The binder, a nanobody, covers a patch of a bacterial DUF3574 domain-containing protein where a proline-bearing loop runs into a helix. Leucines from that helix meet hydrophobic side chains from neighbouring strands, and charged residues line the rim.

Target sequence: MREYDLYVPLTYNDGTPIEPEKLGRLKDRLLDAFGGLTFFPQRSEGHWKVGDVAFRDEIVILRVLTADQARARRFFRSLKEELKRELRQEEILIVEKKAQVI

Starting binder: DVQLQESGGGLVQAGGSLRLSCAASGSLDSNYLVGWWRQAPGKEREFVARISSGGSTYLADSVKGRFTISIDSAENTLALQMNRLKPEDTAVYYCFAYNFNAYWGQGTQVTVSS

Modelled complex:
Amino acid sequence: MREYDLYVPLTYNDGTPIEPEKLGRLKDRLLDAFGGLTFFPQRSEGHWKVGDVAFRDEIVILRVLTADQARARRFFRSLKEELKRELRQEEILIVEKKAQVI
Amino acid sequence: DVQLQESGGGLVQAGGSLRLSCAASGSLDSNYLVGWWRQAPGKEREFVARISSGGSTYLADSVKGRFTISIDSAENTLALQMNRLKPEDTAVYYCFAYNFNAYWGQGTQVTVSS
């Protein structure tokens, strides 16, 4: 099993909220592709980094779990480039982790 | 889920002031981005103002210097003070709370006469 965490800002770089309809369509695409997702709102304001990627405040983490790593990697590579354009971000962080279901 | 209810809309002459309030059923200082949007007839919804969990405020360029957003944690309410109102500010004003899922109030009408 693989776990994929997608880090999604709720605002553009100027602080303007991203249209909820855009983020709703993203949720629908993840549900359609993987059958489910979990989201984790990020609570605090501030600057933080994951690797070389710097983040602003107000993000959510969208998590999917799948056994089909090859399909998931293709999906998220394409999604990453689309989201960079659509959300006006220089980088979109997606983290892949191994997961064992007990 | 959070439930939101706006109040304080009405008719005001240009140059006047109004204060909008939004009462919430849940805590507004938790995992939600909260604020105000507005929609004039025949137009798309337009961002007005938001406040972050850390207290930072963001306002649309069209309302900067005229509008102020605040939150009262004790009363669990979000307020929008609108000063020096213009006819262009005429719209239905919606309180919103957003954590990837969007929750909207029913809206309150603000009408600014010339």
């Amino acid at each position: 099993m693989r776990e994929y965490d997608l880090y999604v800002p709720l605002t553009y770089n100027d602080g303007t909220p991203i249209e909820p309809e855009k983020l709703g369509r993203l949720k629908d695409r993840l549900l359609d592709a993987f059958g489910g997702l979990t989201f984790f709102p990020q609570r605090s304001e501030g600057h933080w980094k994951v690797g070389d990627v710097a983040f602003r405040d107000e993000i959510v983490i969208l998590r999917v779990l799948t056994a089909d790593q090859a399909r998931a990697r293709r999906f998220f590579r394409s999604l990453k480039e689309e989201l960079k354009r659509e959300l006006r971000q220089e980088e979109i962080l997606i983290v892949e982790k191994k997961a064992q279901v007990i | 889920d959070v439930q939101l209810q706006e109040s304080g809309g009405g008719l005001v002459q240009a140059g006047g002031s109004l204060r909008l309030s939004c009462a919430a059923s849940g805590s507004l200082d938790s995992n939600y981005l909260v604020g105000w949007w507005r929609q004039a007839p025949g137009k798309e919804r337009e961002f007005v103002a938001r406040i972050s969990s850390g207290g930072s405020t963001y306002l649309a360029d069209s309302v900067k210097g005229r509008f102020t957003i605040s939150i009262d944690s004790a009363e669990n309410t979000l307020a929008l003070q609108m000063n020096r109102l213009k006819p262009e500010d005429t719209a239905v004003y919606y309180c919103f709370a957003y954590n990837f899922n969007a929750y909207w109030g029913q809206g309150t009408q603000v009408t600014v006469s010339s």

The structures and binding effects described here are all computed predictions, not measurements. Numbering is sequential along each chain and follows no antibody scheme.

At the start, the binder's CDR3 lies against the target's helix and strands, while CDR2 and framework side chains meet the loop around target Pro17. Each new design is made from the working design, the best so far, and compared with it.

Binder Arg50, in CDR2, hydrogen-bonds to the backbone of target Gly15, rests on Pro17 and forms a salt bridge with Glu58. If R50M were made, would binding to the target suffer?

Result: Yes, predicted binding suffers badly, and the variant cannot be placed reliably on the target. Methionine is long but uncharged and donates no side-chain hydrogen bond, so the loss of the polar links is the likely cause. Arg50 stays.

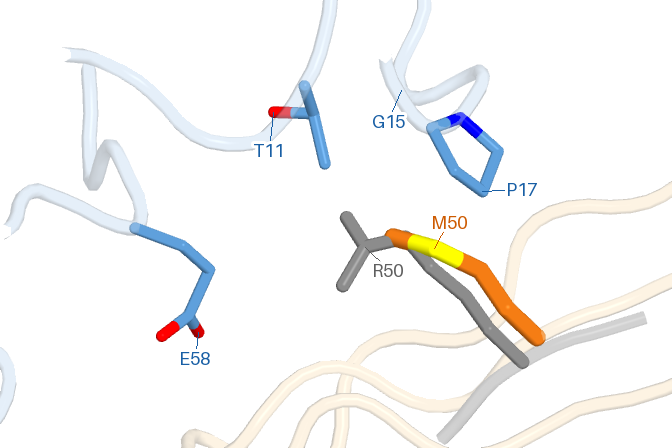
R50M is shown with the old side chain in gray, the new one in orange, and target Gly15, Pro17 and Glu58 in blue. Here and below, any dashes link polar atoms that lie close in one sampled model; the text counts only contacts that most of the models share.

Binder Ser56 grazes target Glu45. In CDR3, Phe100 sits among target Leu23, Lys27, Val60 and Leu62, and Ala102 touches target Pro20. Relative to the working design, would S56A, F100Y and A102R together be expected to raise or lower binding?

Result: Lower it, most likely by a wide margin, and no dependable binding mode emerges. A hydroxyl or a charge may be unwelcome on this hydrophobic surface, but the mutations cannot be judged separately. None is kept.

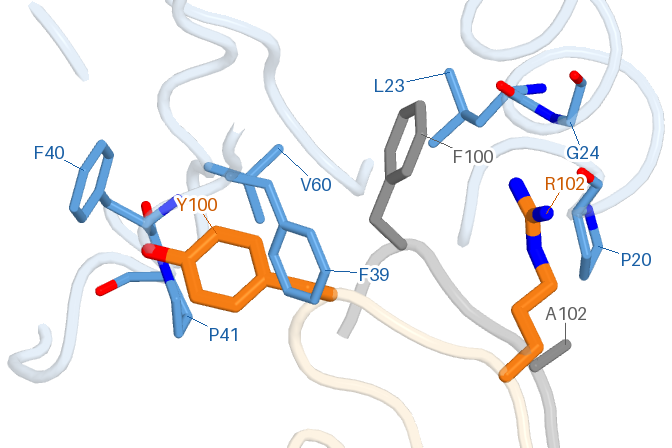
F100Y and A102R are laid onto the earlier design's pose, near target Pro20, Leu23, Phe39 and Val60.

Binder Phe100 thus still lies against target Leu23, Lys27, Val60 and Leu62. Might the F100M variant be expected to bind the target more poorly?

Result: No; predicted binding is similar. Methionine keeps target Leu23, Val60 and Leu62 and trades Lys27 for Phe39, which binder Asn99 no longer touches. The site seems to need hydrophobic bulk more than a ring. With nothing gained, Phe100 remains.

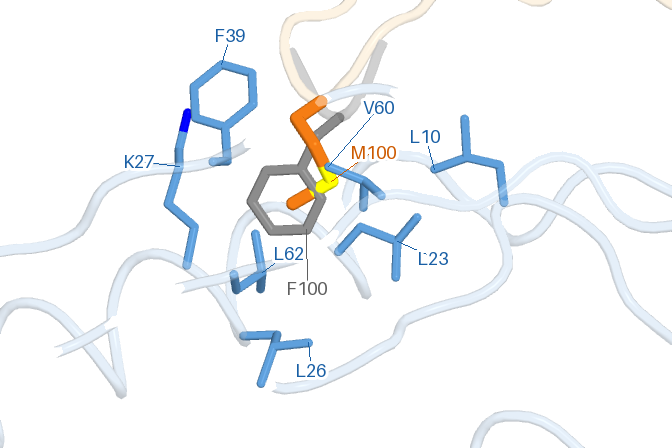
F100M is shown among target Leu23, Lys27, Phe39, Val60 and Leu62.

Binder Ser53, in CDR2, skims target Arg43, Ser44, Glu45 and Glu58. In CDR3, Phe96 presses on target Pro17, and Phe100 occupies the hydrophobic site by target Leu23. How do S53L, F96S and F100K together alter the way the binder recognises the target?

Result: Predicted recognition worsens sharply, leaving no trustworthy complex. Stripping a ring from the proline and putting a charge among hydrophobic residues are both plausible causes, though neither is isolated. The working design is unchanged.

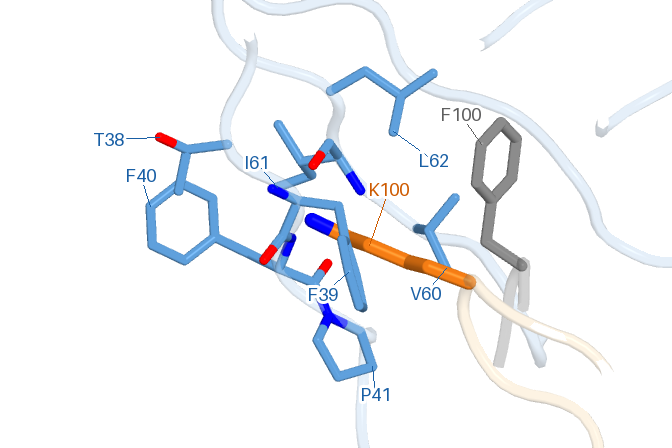
F100K is laid onto the earlier design's pose, beside target Phe39, Val60 and Leu62.

Binder Tyr98, in CDR3, leans on target Leu10, Pro20 and Leu23. If Y98I were made, would binding suffer?

Result: No, it is predicted to hold steady. Isoleucine only brushes the same residues, which suggests that the tyrosine's ring and hydroxyl are dispensable. The mutation is not adopted.

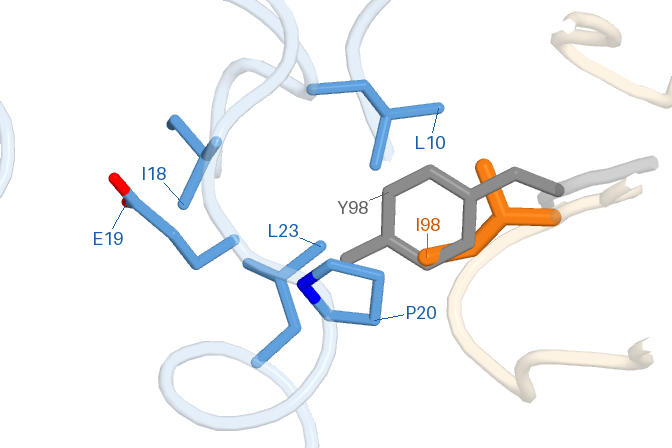
Y98I is shown facing target Leu10, Pro20 and Leu23.

Y98W puts a larger ring where binder Tyr98 meets target Leu10, Pro20 and Leu23. Relative to the working design, would it be expected to raise or lower binding?

Result: Lower it, according to the prediction, and the binder's placement becomes uncertain. Since the smaller isoleucine is tolerated, tryptophan may be too bulky for the space. It is set aside.

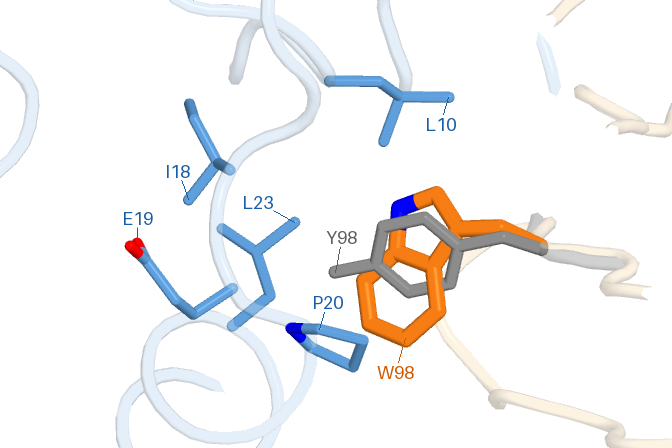
Y98W is shown with target Leu10, Pro20 and Leu23.

Y98L offers those same target residues, Leu10, Pro20 and Leu23, a leucine in place of the binder's tyrosine. Might this variant be expected to bind more poorly?

Result: No; it is predicted to bind better. Leucine nestles against target Leu10 and Leu23 and lets go of Pro20. Shape probably matters: leucine branches farther from the backbone than isoleucine and may reach the target's leucines more easily, without the bulk of a ring. Y98L enters the working design.

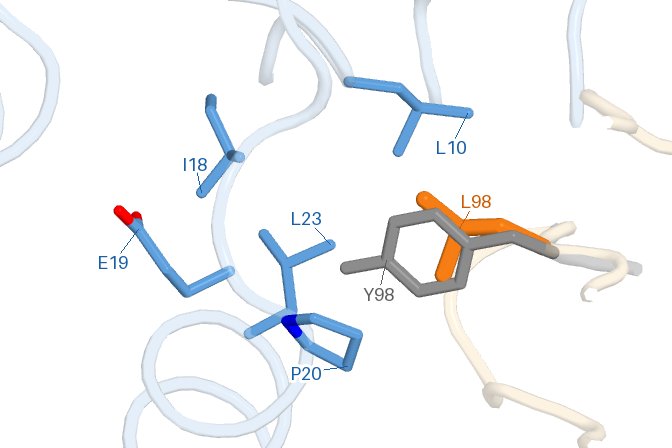
Y98L is shown next to target Leu10, Pro20 and Leu23.

Binder Ala102, late in CDR3, touches target Pro20. How does A102Y alter the way the binder recognises the target?

Result: Predicted recognition improves. Tyrosine covers target Pro20 and Leu23 and hydrogen-bonds to the backbone of Ile18, while binder Arg50 settles against target Gly15. The gain probably comes from pairing a broader hydrophobic contact with a polar anchor. A102Y is carried forward.

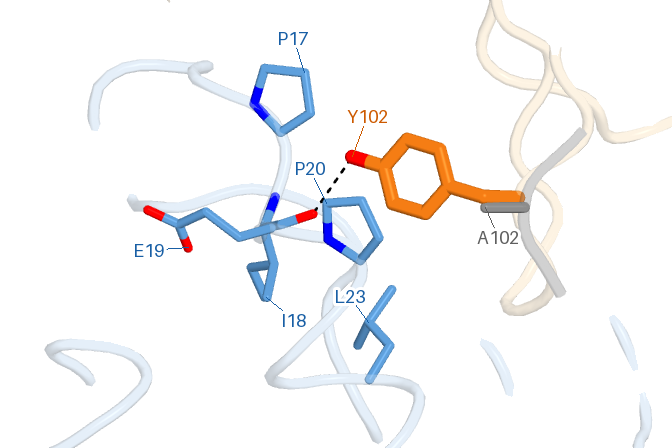
A102Y is shown alongside target Ile18, Pro20 and Leu23.

Binder Gly54, in CDR2, is only just within reach of target Glu45. If G54K were made, would binding suffer?

Result: No, modelled binding holds steady. Lysine lies against target Asp57, and binder Leu33 and Ser52 gain contact with target Glu58. No salt bridge appears, which may be why a positive charge on this acidic rim brings no benefit. Gly54 stays.

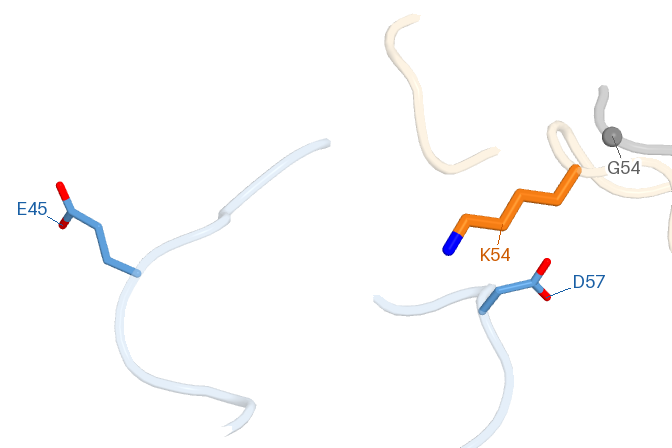
G54K is shown near target Glu45 and Asp57.

Binder Tyr58, in CDR2, lies over target Asp14 and Gly15. Relative to the working design, would Y58F be expected to raise or lower binding?

Result: Neither; computed binding is about the same. Phenylalanine covers the same stretch and also meets target Thr16, so the hydroxyl appears to add little. The working design keeps its tyrosine.

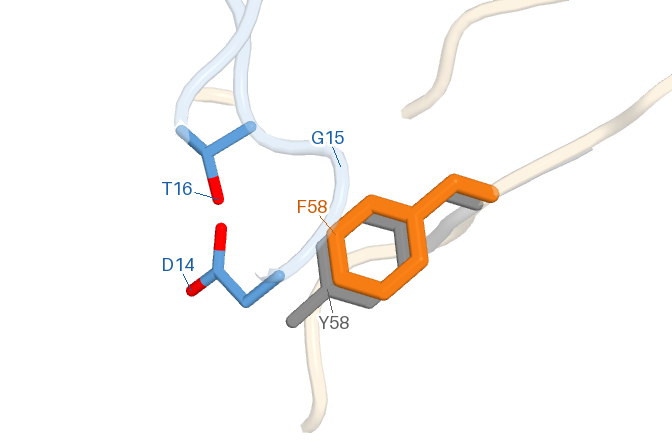
Y58F is shown over target Asp14, Gly15 and Thr16.

Binder Ser52, in CDR2, hydrogen-bonds to target Glu45, and Asn101, in CDR3, to target Lys27, while Tyr58 covers target Asp14 and Gly15. Might a variant with S52N, Y58H and N101F be expected to bind more poorly?

Result: No; better binding is expected. Asn52 hydrogen-bonds to target Glu58 instead, and His58 keeps the loop contacts while adding a hydrogen bond to the backbone of target Asp14. Phe101 rests on target Lys27 and Phe39, although binder Leu98 loses touch with target Leu23. Either the new hydrogen bonds or the added hydrophobic cover could explain the gain, and no single mutation can be credited. All three join the working design.

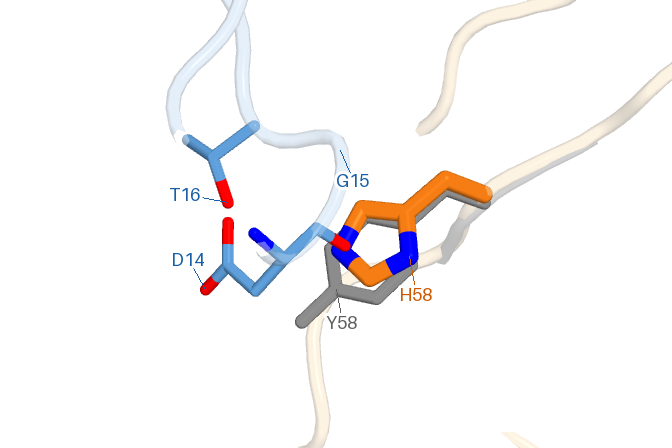
Y58H is shown beside target Asp14, Gly15 and Thr16.

Binder Gly54 now grazes target Ser44. His58 holds target Asp14 and Gly15, and Tyr102 bonds to target Ile18 while covering Pro20 and Leu23. How do G54L, H58Y and Y102W together alter recognition of the target?

Result: Recognition is predicted to worsen greatly. Leu54 meets target Glu45 and Asp57, and Tyr58 spans target Asp14 to Thr16 without a hydrogen bond. Trp102 touches target Pro17 and Pro20 but gives up Ile18 and Leu23, and binder Trp104 comes away from target Pro20. The lost backbone hydrogen bonds may outweigh the new packing, though each mutation's share is unknown. None is kept.

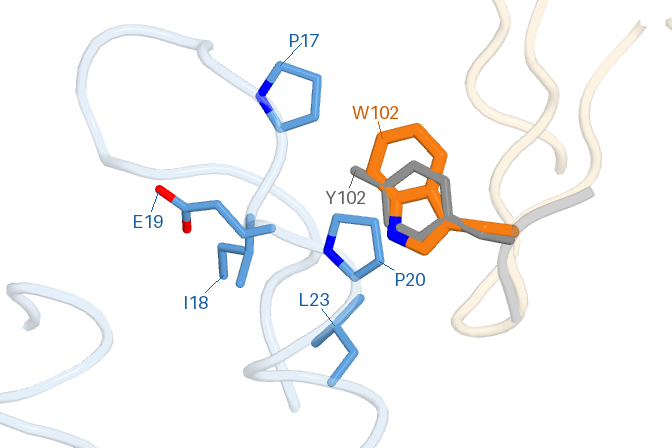
Y102W is shown with target Pro17, Ile18, Pro20 and Leu23.

Binder Asn52 hydrogen-bonds to target Glu58. If N52K were made, would binding suffer?

Result: No, it is expected to hold steady. Lysine bonds to the backbone of target Asp57 instead; binder His58 gains target Thr16, and binder Leu33 loses target Pro17. One hydrogen bond seems to stand in for another at this rim. Asn52 remains.

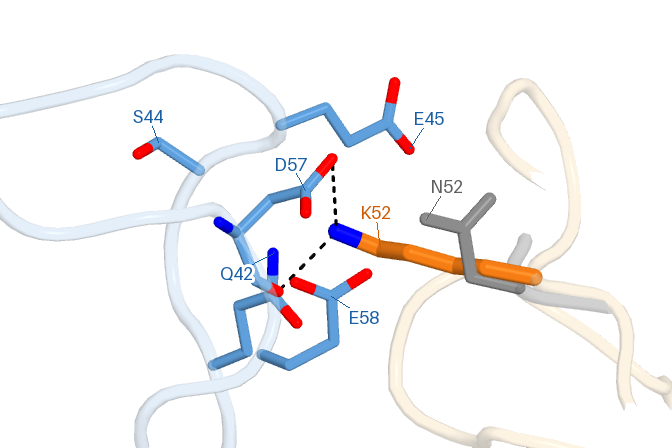
N52K is shown near target Glu45, Asp57 and Glu58.

Binder Phe96 sets its ring against target Pro17. Relative to the working design, would F96L be expected to raise or lower binding?

Result: Lower it, and steeply, in the prediction; no convincing bound arrangement is found. Aromatic faces stack well on proline, and leucine, though hydrophobic, probably cannot supply that flat surface. This agrees with the earlier design containing F96S. Phe96 stays.

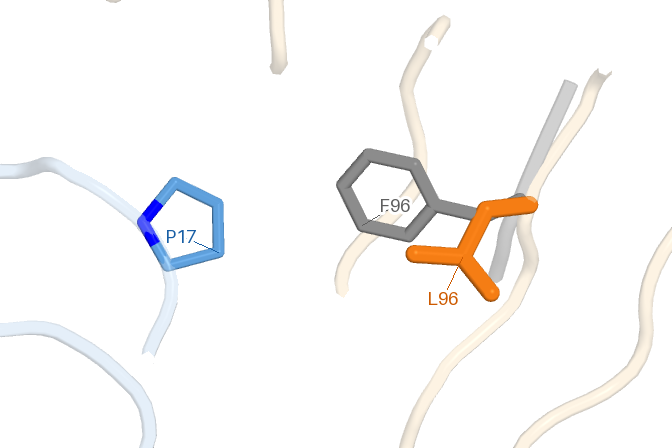
F96L is shown with target Pro17.

Binder Tyr102 bonds to the backbone of target Ile18 and covers Pro20 and Leu23. Might the Y102A variant, which restores the starting residue, be expected to bind more poorly?

Result: Yes, much poorer binding is expected. Alanine retains only target Pro20, and binder His58 no longer rests against target Asp14. The reversal supports the idea that the tyrosine's reach and hydrogen bond matter, even with the later mutations present. Tyr102 is retained.

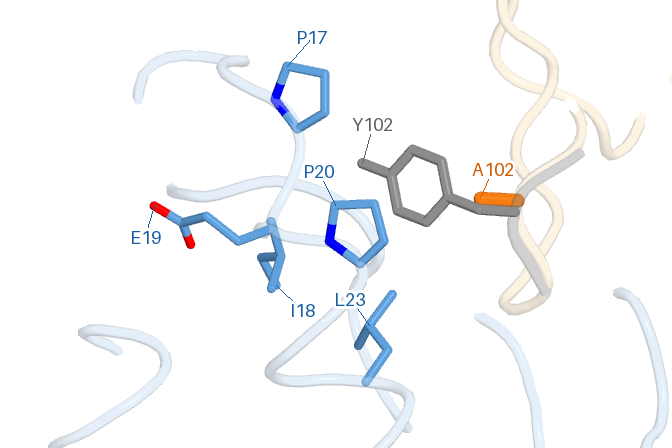
Y102A is shown beside target Ile18, Pro20 and Leu23.

Binder Ser53 and Gly54 both lightly brush target Ser44, and Tyr102 still engages target Ile18, Pro20 and Leu23. How do S53H, G54T and Y102F together alter the way the binder recognises the target?

Result: Predicted recognition worsens. His53 and Thr54 scarcely reach target Asp57, and Phe102 keeps target Pro20 and Leu23 but cannot bond to Ile18. Binder Ser30 gains a hydrogen bond to target Arg43, while binder Leu33 loses target Pro17. The missing hydroxyl is a reasonable suspect, but the CDR2 mutations may contribute. The working design stands.

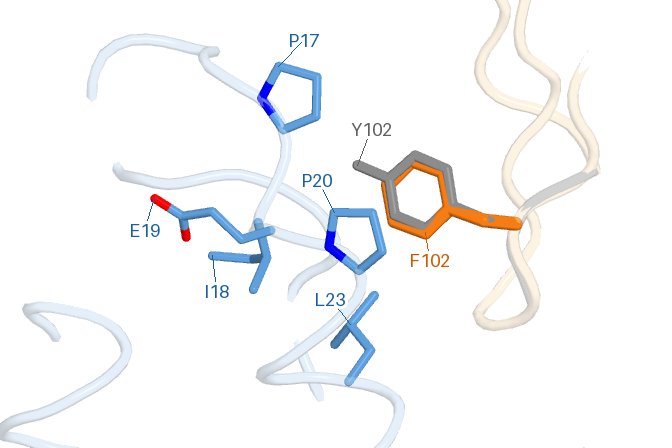
Y102F is shown facing target Ile18, Pro20 and Leu23.

The best design overall carries S52N, Y58H, Y98L, N101F and A102Y. It is predicted to bind far better than the starting binder, and its interface is modelled with confidence.

Final binder: DVQLQESGGGLVQAGGSLRLSCAASGSLDSNYLVGWWRQAPGKEREFVARINSGGSTHLADSVKGRFTISIDSAENTLALQMNRLKPEDTAVYYCFALNFFYYWGQGTQVTVSS

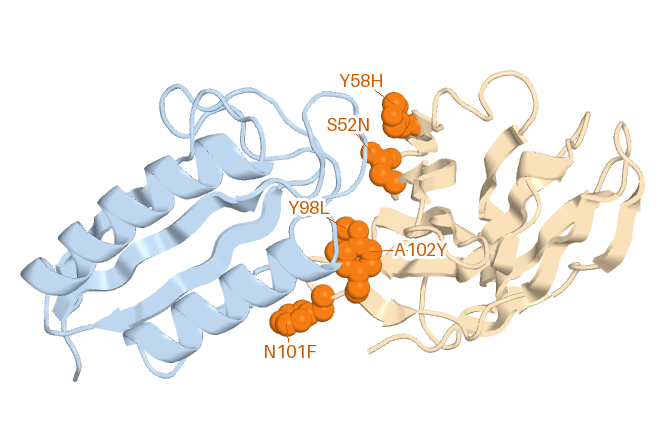
The whole final complex is shown with the target in pale blue, the binder in pale orange, and the side chains that differ from the start as orange spheres.

The predictions favor a binder that grips the backbone of the target's loop while covering its prolines and the neighbouring hydrophobic patch. On the binder, the clearest needs are arginine at 50, to bond to target Gly15; an aromatic ring at 96, against target Pro17; and tyrosine at 102, to cover target Pro20 and Leu23 and bond to Ile18. Position 98 does best with leucine, beside target Leu10, and position 100 accepts a sizeable hydrophobic side chain, either phenylalanine or methionine. Asn52, His58 and Phe101 are favored as a set, supplying hydrogen bonds to target Glu58 and Asp14 and cover for target Lys27 and Phe39.

The predictions disfavor methionine at binder position 50, leucine at 96, tryptophan at 98 and alanine at 102. Tyrosine or lysine at 100, and arginine, tryptophan or phenylalanine at 102, also call for caution, though they appear only alongside other mutations. Lysine at 52 or 54 is tolerated but brings no predicted gain, despite the target's acidic rim.